# A nanobody against YabP, change by change

The starting design is a nanobody modelled against the sporulation protein YabP from Bacillota. All structures and binding effects here are computed predictions, not laboratory measurements.

Target sequence: MEEKRPVSARPHQLTARGRRSASVTGVKDVLSFDEQEVMLETELGLLQVKGQEMKVKRVALESGEVDMEGQIDSLVYSDAGHYRKSGESFLKRMLK

Starting design: DVQLVESGGGLVQAGGSLRLSCAASGFTFSGDIMYWGRQAPGKGREWVSGISRSGSFTAYASSVKGRFTISRDNAKNTLYLQMNNLKPEDTALYYCVKRVLLYDSDGNLIGIKDYWGQGTQVTVSS

Residues are numbered sequentially along each chain, not by an antibody scheme. The binder's CDR3 runs alongside target residues 83–86, pairing backbone to backbone, while its Arg99 forms a salt bridge with target Asp29. CDR1 and CDR2 lie around target Ser32 and Phe33, and framework Trp47 rests on target Val59 and Leu61. Every change is made to the binder, beginning from the best version so far, called the working design.

## 1. Positions 52 and 109

Do Ser52Trp and Leu109Ser confer improved recognition of the target? No, predicted recognition worsens, and the design has no reliable placement. Ser52 only grazed target Phe33, while Leu109 sat against target Leu46 and Tyr83. Added bulk in CDR2 or a lost hydrophobic contact in CDR3 could be responsible.

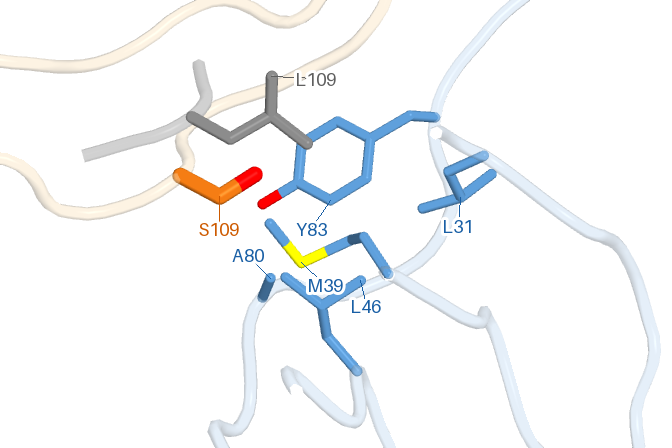
Leu109Ser near target Leu46 and Tyr83, with the old side chain gray, the new one orange and target residues blue. These views use one predicted model apiece and draw its polar contacts as dashes; only those that persist from model to model count as bonds in the text.

## 2. Positions 35 and 99

Are Tyr35Leu and Arg99Leu likely to strengthen binding? No, they are predicted to weaken it greatly, leaving no dependable pose. Tyr35 in CDR1 had no steady contact, but Arg99 paired with target Asp29 and hydrogen-bonded to the target's Val30 backbone. Leucine's side chain can do neither, though either change may contribute.

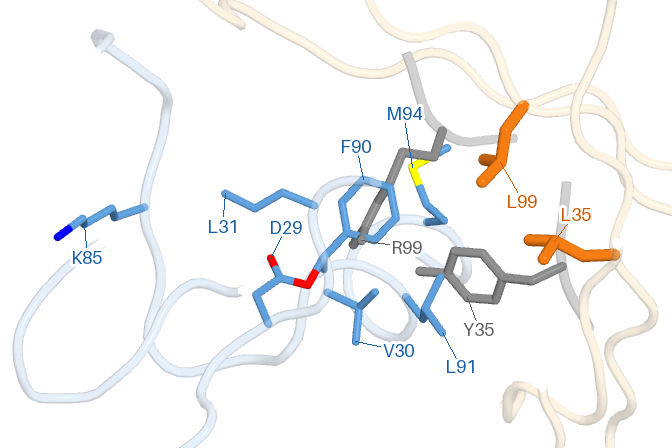
Arg99Leu and Tyr35Leu near target Asp29, Val30 and Leu31.

## 3. Position 57

Does Phe57Ser reduce the binder's affinity? No, predicted affinity rises greatly, and this becomes the working design. In CDR2, phenylalanine touched target Phe33, Asp34, Glu35, Met54 and Lys55; serine keeps only Phe33 and Asp34. A small polar residue may fit this partly charged surface more comfortably than a large ring.

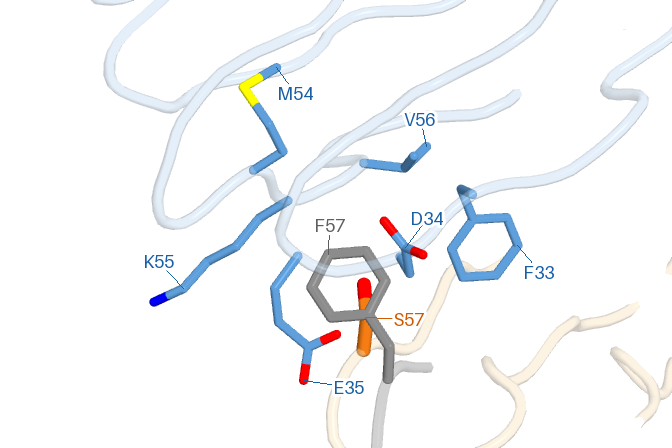
Phe57Ser beside target Phe33, Asp34 and Glu35.

## 4. Positions 112 and 114

With Ile112Asn and Asp114Tyr, is binding tightened or loosened? Much loosened, by the look of the model, and the binder shifts. Ile112 nestled against target Leu31, Tyr83 and Lys85 and paired with the backbone of Arg84 and Ser86; asparagine merely brushes Leu31. Tyr114 hydrogen-bonds to target Asp29, where aspartate had only faint contacts elsewhere. Losing the hydrophobic anchor plausibly outweighs that gain.

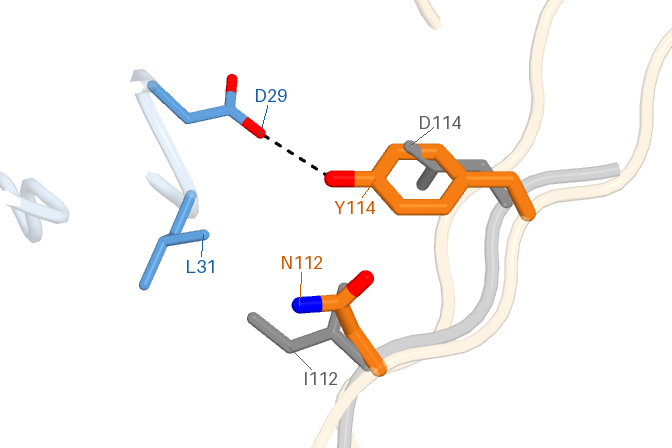
Ile112Asn and Asp114Tyr near target Asp29 and Leu31, with the old binder laid onto the new pose.

## 5. Position 33

Would the Ile33Val variant bind less well than the working design? No, it is expected to bind about as well, and is not adopted. The shorter CDR1 side chain loses target Ser32 but keeps Phe33, and binder Arg99 gains contact with target Leu31. Isoleucine's extra carbon seems to matter little.

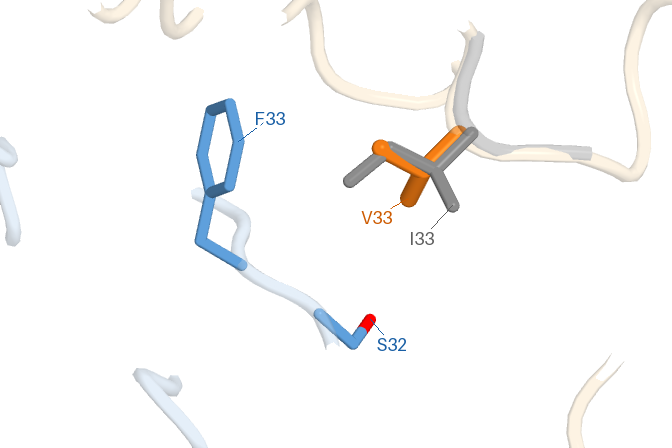
Ile33Val beside target Ser32 and Phe33.

## 6. Position 35

Does Tyr35Asn improve recognition? No, modelled recognition worsens. In the working design, Tyr35 now hydrogen-bonds to the backbone of target Val30 and Leu31 and leans on Phe90. Asparagine makes no steady contact, presumably because it is too short.

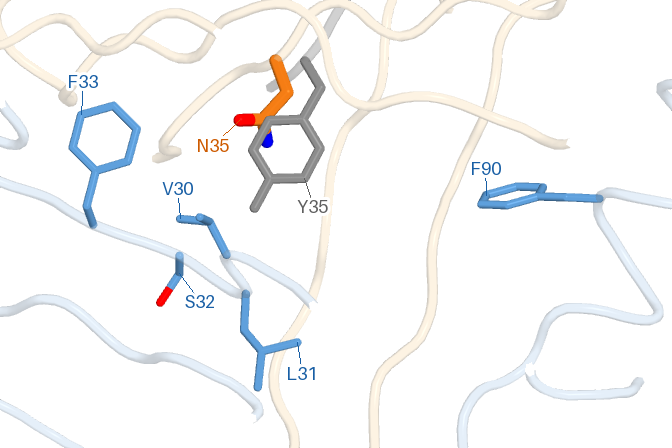
Tyr35Asn near target Val30, Leu31 and Phe90.

## 7. Position 99

Is Arg99Tyr likely to strengthen binding? No, the prediction is weaker binding. Tyrosine touches and hydrogen-bonds to target Asp29, but the salt bridge and the bond to Val30 disappear. Binder residues 110 and 112 also lose their backbone bonds to target Arg84, suggesting that arginine helps seat CDR3.

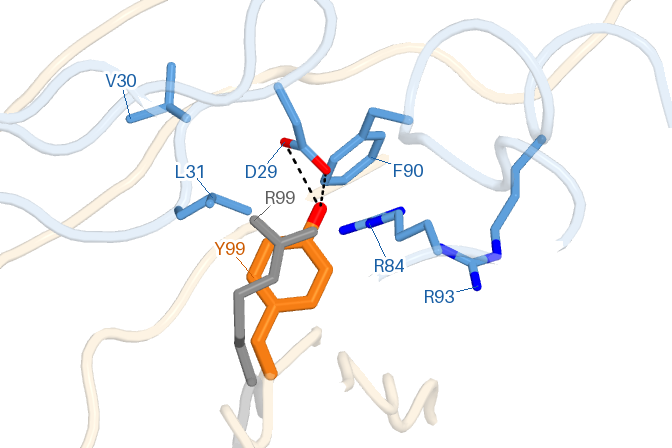
Arg99Tyr near target Asp29, Val30 and Arg84.

## 8. Position 57

Does Ser57Arg reduce affinity? Yes, computed affinity falls sharply, and no trustworthy pose emerges. Serine lay against target Phe33 and Asp34. Arginine could in principle pair with the nearby acidic residues, but like phenylalanine it may be too large here.

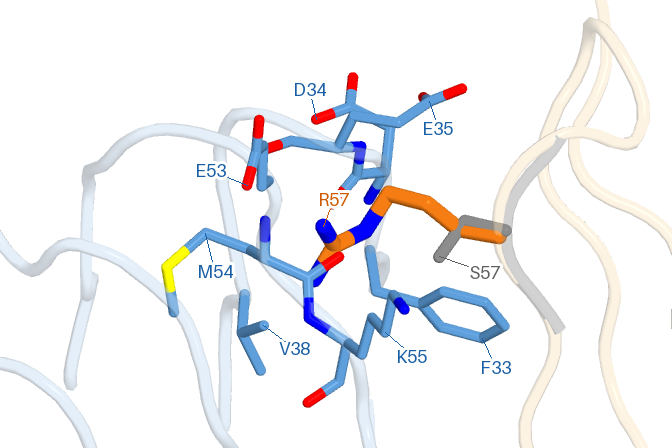
Ser57Arg near target Phe33, Asp34 and Glu35, with the variant laid onto the earlier design's pose.

## 9. Positions 50 and 109

With Gly50Pro and Leu109Phe, is binding tightened or loosened? Greatly loosened, according to the model. Pro50 in CDR2 presses on target Phe33, which glycine hardly reached, and Phe109 adds target Leu31 and Met39 to leucine's contacts. Yet the pose moves, separating binder Tyr35 from target Leu31 and binder Ala59 from target Phe33. The added bulk or proline's rigidity may disturb the fit.

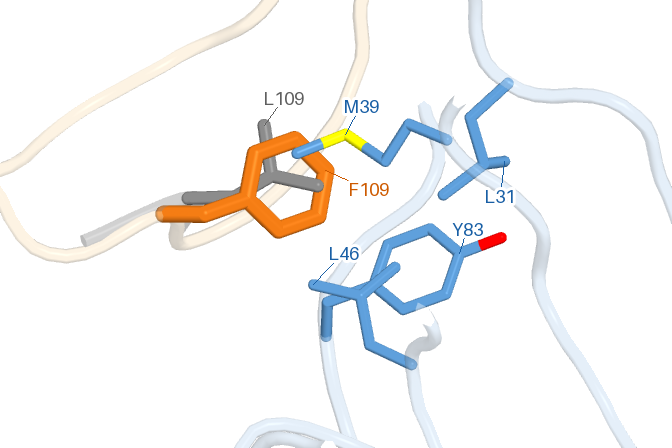
Leu109Phe among target Leu31, Met39, Leu46 and Tyr83.

## 10. Position 110

Would the Ile110Val variant bind less well? No, predicted binding is about the same, and the working design stays. Both residues pair with target Arg84 through the backbone, which probably explains why trimming this CDR3 side chain matters little.

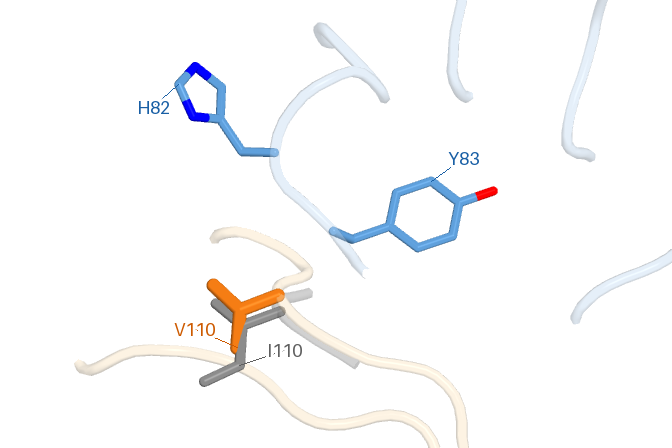
Ile110Val near target His82 and Tyr83.

## 11. Positions 101 and 111

Do Leu101Phe and Gly111Lys improve recognition? Yes, predicted recognition improves, and both CDR3 changes enter the working design. Leucine skimmed target Leu31, Ser32 and Met39, whereas phenylalanine settles against them. Lys111, like glycine, makes only glancing contact around target Tyr83 and Arg84. Better filling of a largely hydrophobic patch is a plausible cause, but neither change is tested alone.

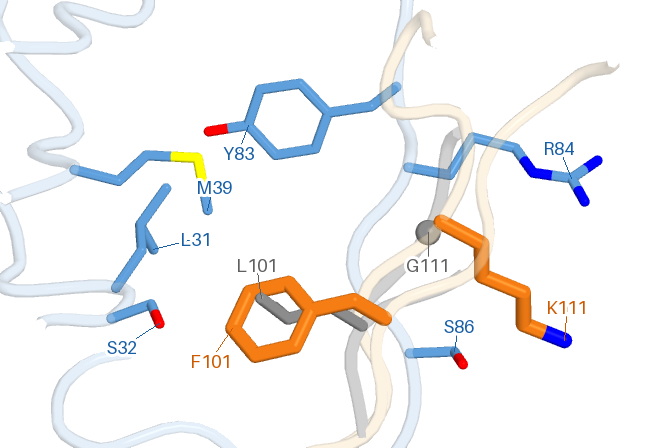
Leu101Phe and Gly111Lys near target Leu31, Met39, Tyr83 and Arg84.

## 12. Positions 59 and 114

Are Ala59Phe and Asp114Glu likely to strengthen binding? No, much weaker binding is expected. Alanine in CDR2 fitted against target Phe33 and Val56; phenylalanine meets Val30, Phe33 and Val59 in a shifted pose, with binder Trp47 losing target Val59 and Leu61. Glu114 lacks aspartate's backbone bond to target Ser86 and approaches the like-charged Asp29. Crowding and repulsion may both contribute.

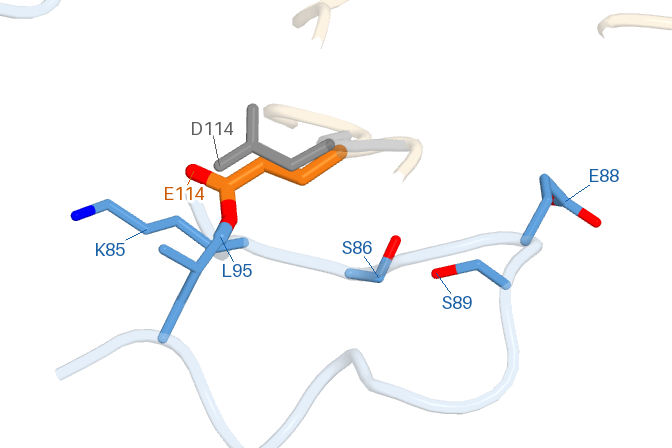
Asp114Glu near target Lys85, Ser86 and Glu88.

## 13. Positions 57 and 110

Do Ser57Phe and Ile110Phe reduce affinity? Yes, predicted affinity drops steeply, and the binder's placement is uncertain. Ser57 met target Phe33 and Asp34, and Ile110 paired with target Arg84. Undoing the favorable change from design 3 is a likely cause, leaving the effect of Phe110 unknown.

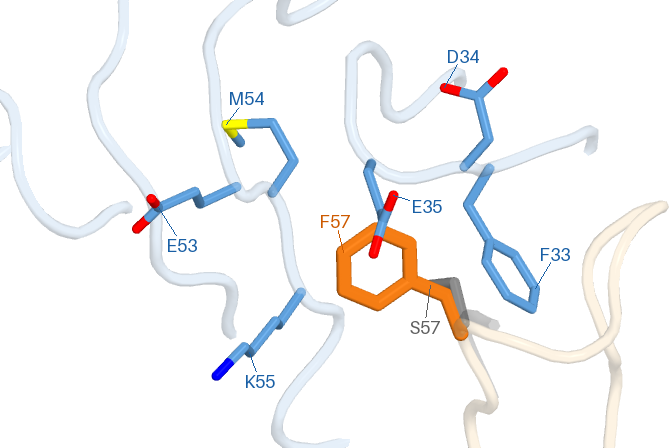
Ser57Phe near target Phe33, Asp34 and Glu35, with the variant laid onto the earlier design's pose.

## 14. Positions 57 and 114

With Ser57Phe and Asp114Phe, is binding tightened or loosened? Much loosened in the prediction, again without a credible pose. The ring returns to position 57, while another replaces the aspartate whose backbone bonded to target Ser86. This fits a preference for a small residue at 57, though Phe114 may also hurt.

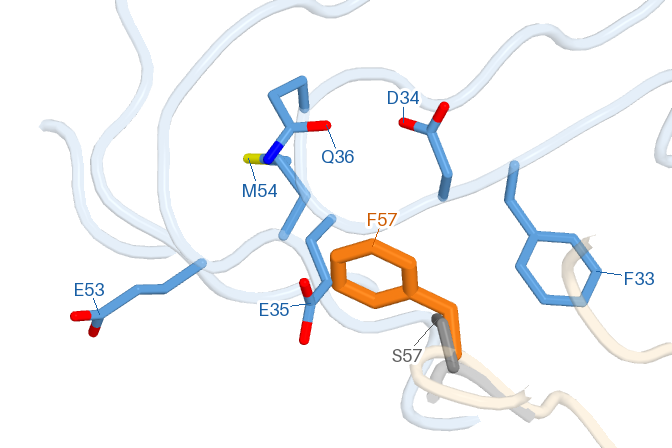
Ser57Phe beside target Phe33, Asp34 and Glu35, with the variant laid onto the earlier design's pose.

## 15. Positions 59 and 97

Would the variant with Ala59Thr and Val97Gln bind less well? Yes, far less well in the model. Ala59 touched target Phe33 and Val56, and Val97 in CDR3 touched target Phe90. The binder moves, and neither replacement keeps a steady contact. Larger, more polar side chains may suit these hydrophobic spots poorly.

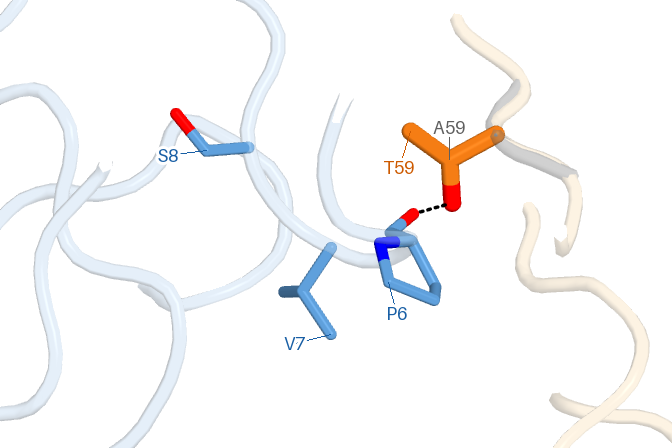
Ala59Thr near target Pro6, Val7 and Ser8, with the old binder laid onto the new pose.

## 16. Positions 103 and 112

Do Tyr103Leu and Ile112Ala improve recognition? No, computed recognition is far worse. The pose shifts, both CDR3 positions lose contact, and binder Ile110 parts from target Arg84. Tyr103 only brushed target Met39, so the extensively engaged Ile112 seems the greater loss, consistent with design 4.

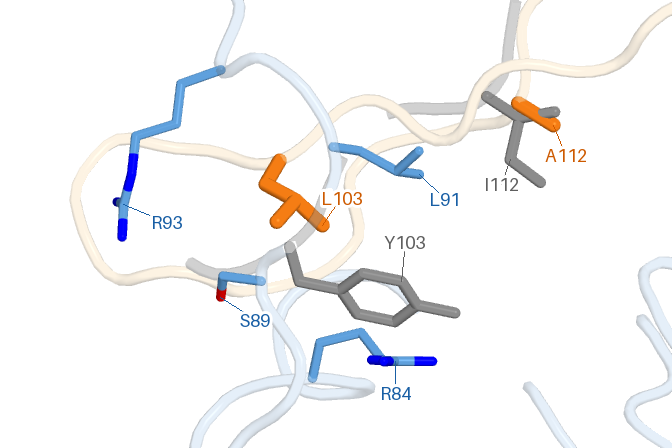
Ile112Ala and Tyr103Leu with target Arg84, Ser89, Leu91 and Arg93, the old binder laid onto the new pose.

## 17. Positions 33 and 111

Are Ile33Lys and Lys111Trp likely to strengthen binding? Yes, stronger binding is predicted, and both are kept. Isoleucine simply rested on target Ser32 and Phe33; Lys33 retains Phe33, hydrogen-bonds to Ser32 and forms a salt bridge with Asp34. Trp111 lies against target Arg84 and Ser86, which lysine scarcely touched. Charge pairing and broader packing could each help.

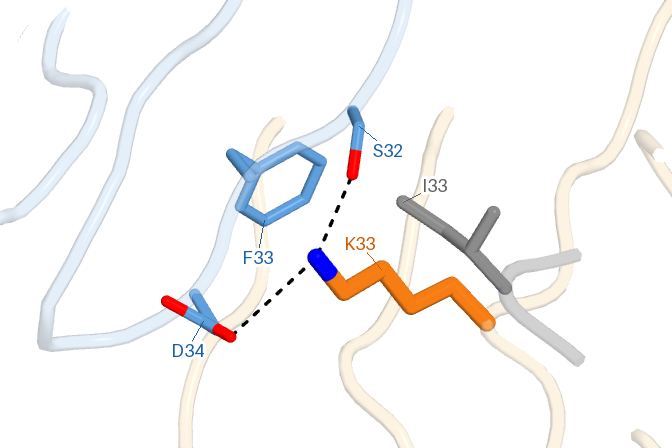
Ile33Lys beside target Ser32, Phe33 and Asp34.

## What YabP wants from a binder

The best design carries Ile33Lys, Phe57Ser, Leu101Phe and Gly111Trp. It is predicted to bind far better than the start, with a confidently modelled interface.

Final design: DVQLVESGGGLVQAGGSLRLSCAASGFTFSGDKMYWGRQAPGKGREWVSGISRSGSSTAYASSVKGRFTISRDNAKNTLYLQMNNLKPEDTALYYCVKRVFLYDSDGNLIWIKDYWGQGTQVTVSS

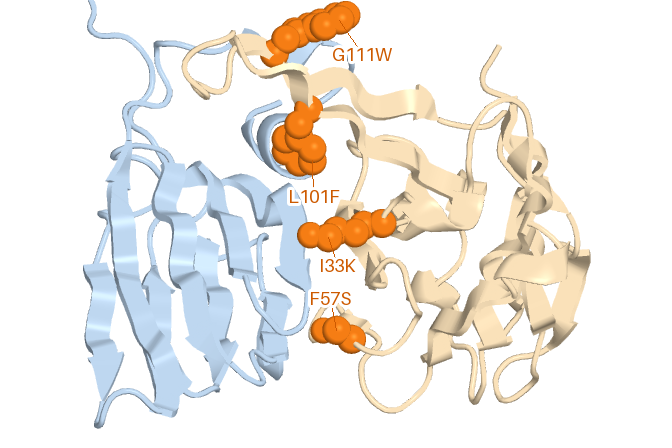
The final complex, with the target pale blue, the binder pale orange and side chains that differ from the start as orange spheres.

The predictions favor a CDR3 paired with the backbone of target Arg84 and Ser86, with hydrophobic Ile112 against target Leu31 and Tyr83. They favor binder Arg99 opposite target Asp29, Tyr35 reaching the target's Leu31 backbone, and small, polar Ser57 beside target Phe33 and Asp34. Binder Trp47, never varied, covers target Val59 and Leu61.

With less certainty, since these changes come in pairs, they favor aromatic residues at binder positions 101 and 111, lysine at 33 facing target Asp34, and keeping Ala59, Val97, Leu109 and Asp114. They argue against bulk at 57, shortening 35, removing the charge at 99, or making 112 small or polar. Extra contacts that come with a displaced binder do not pay off in these models.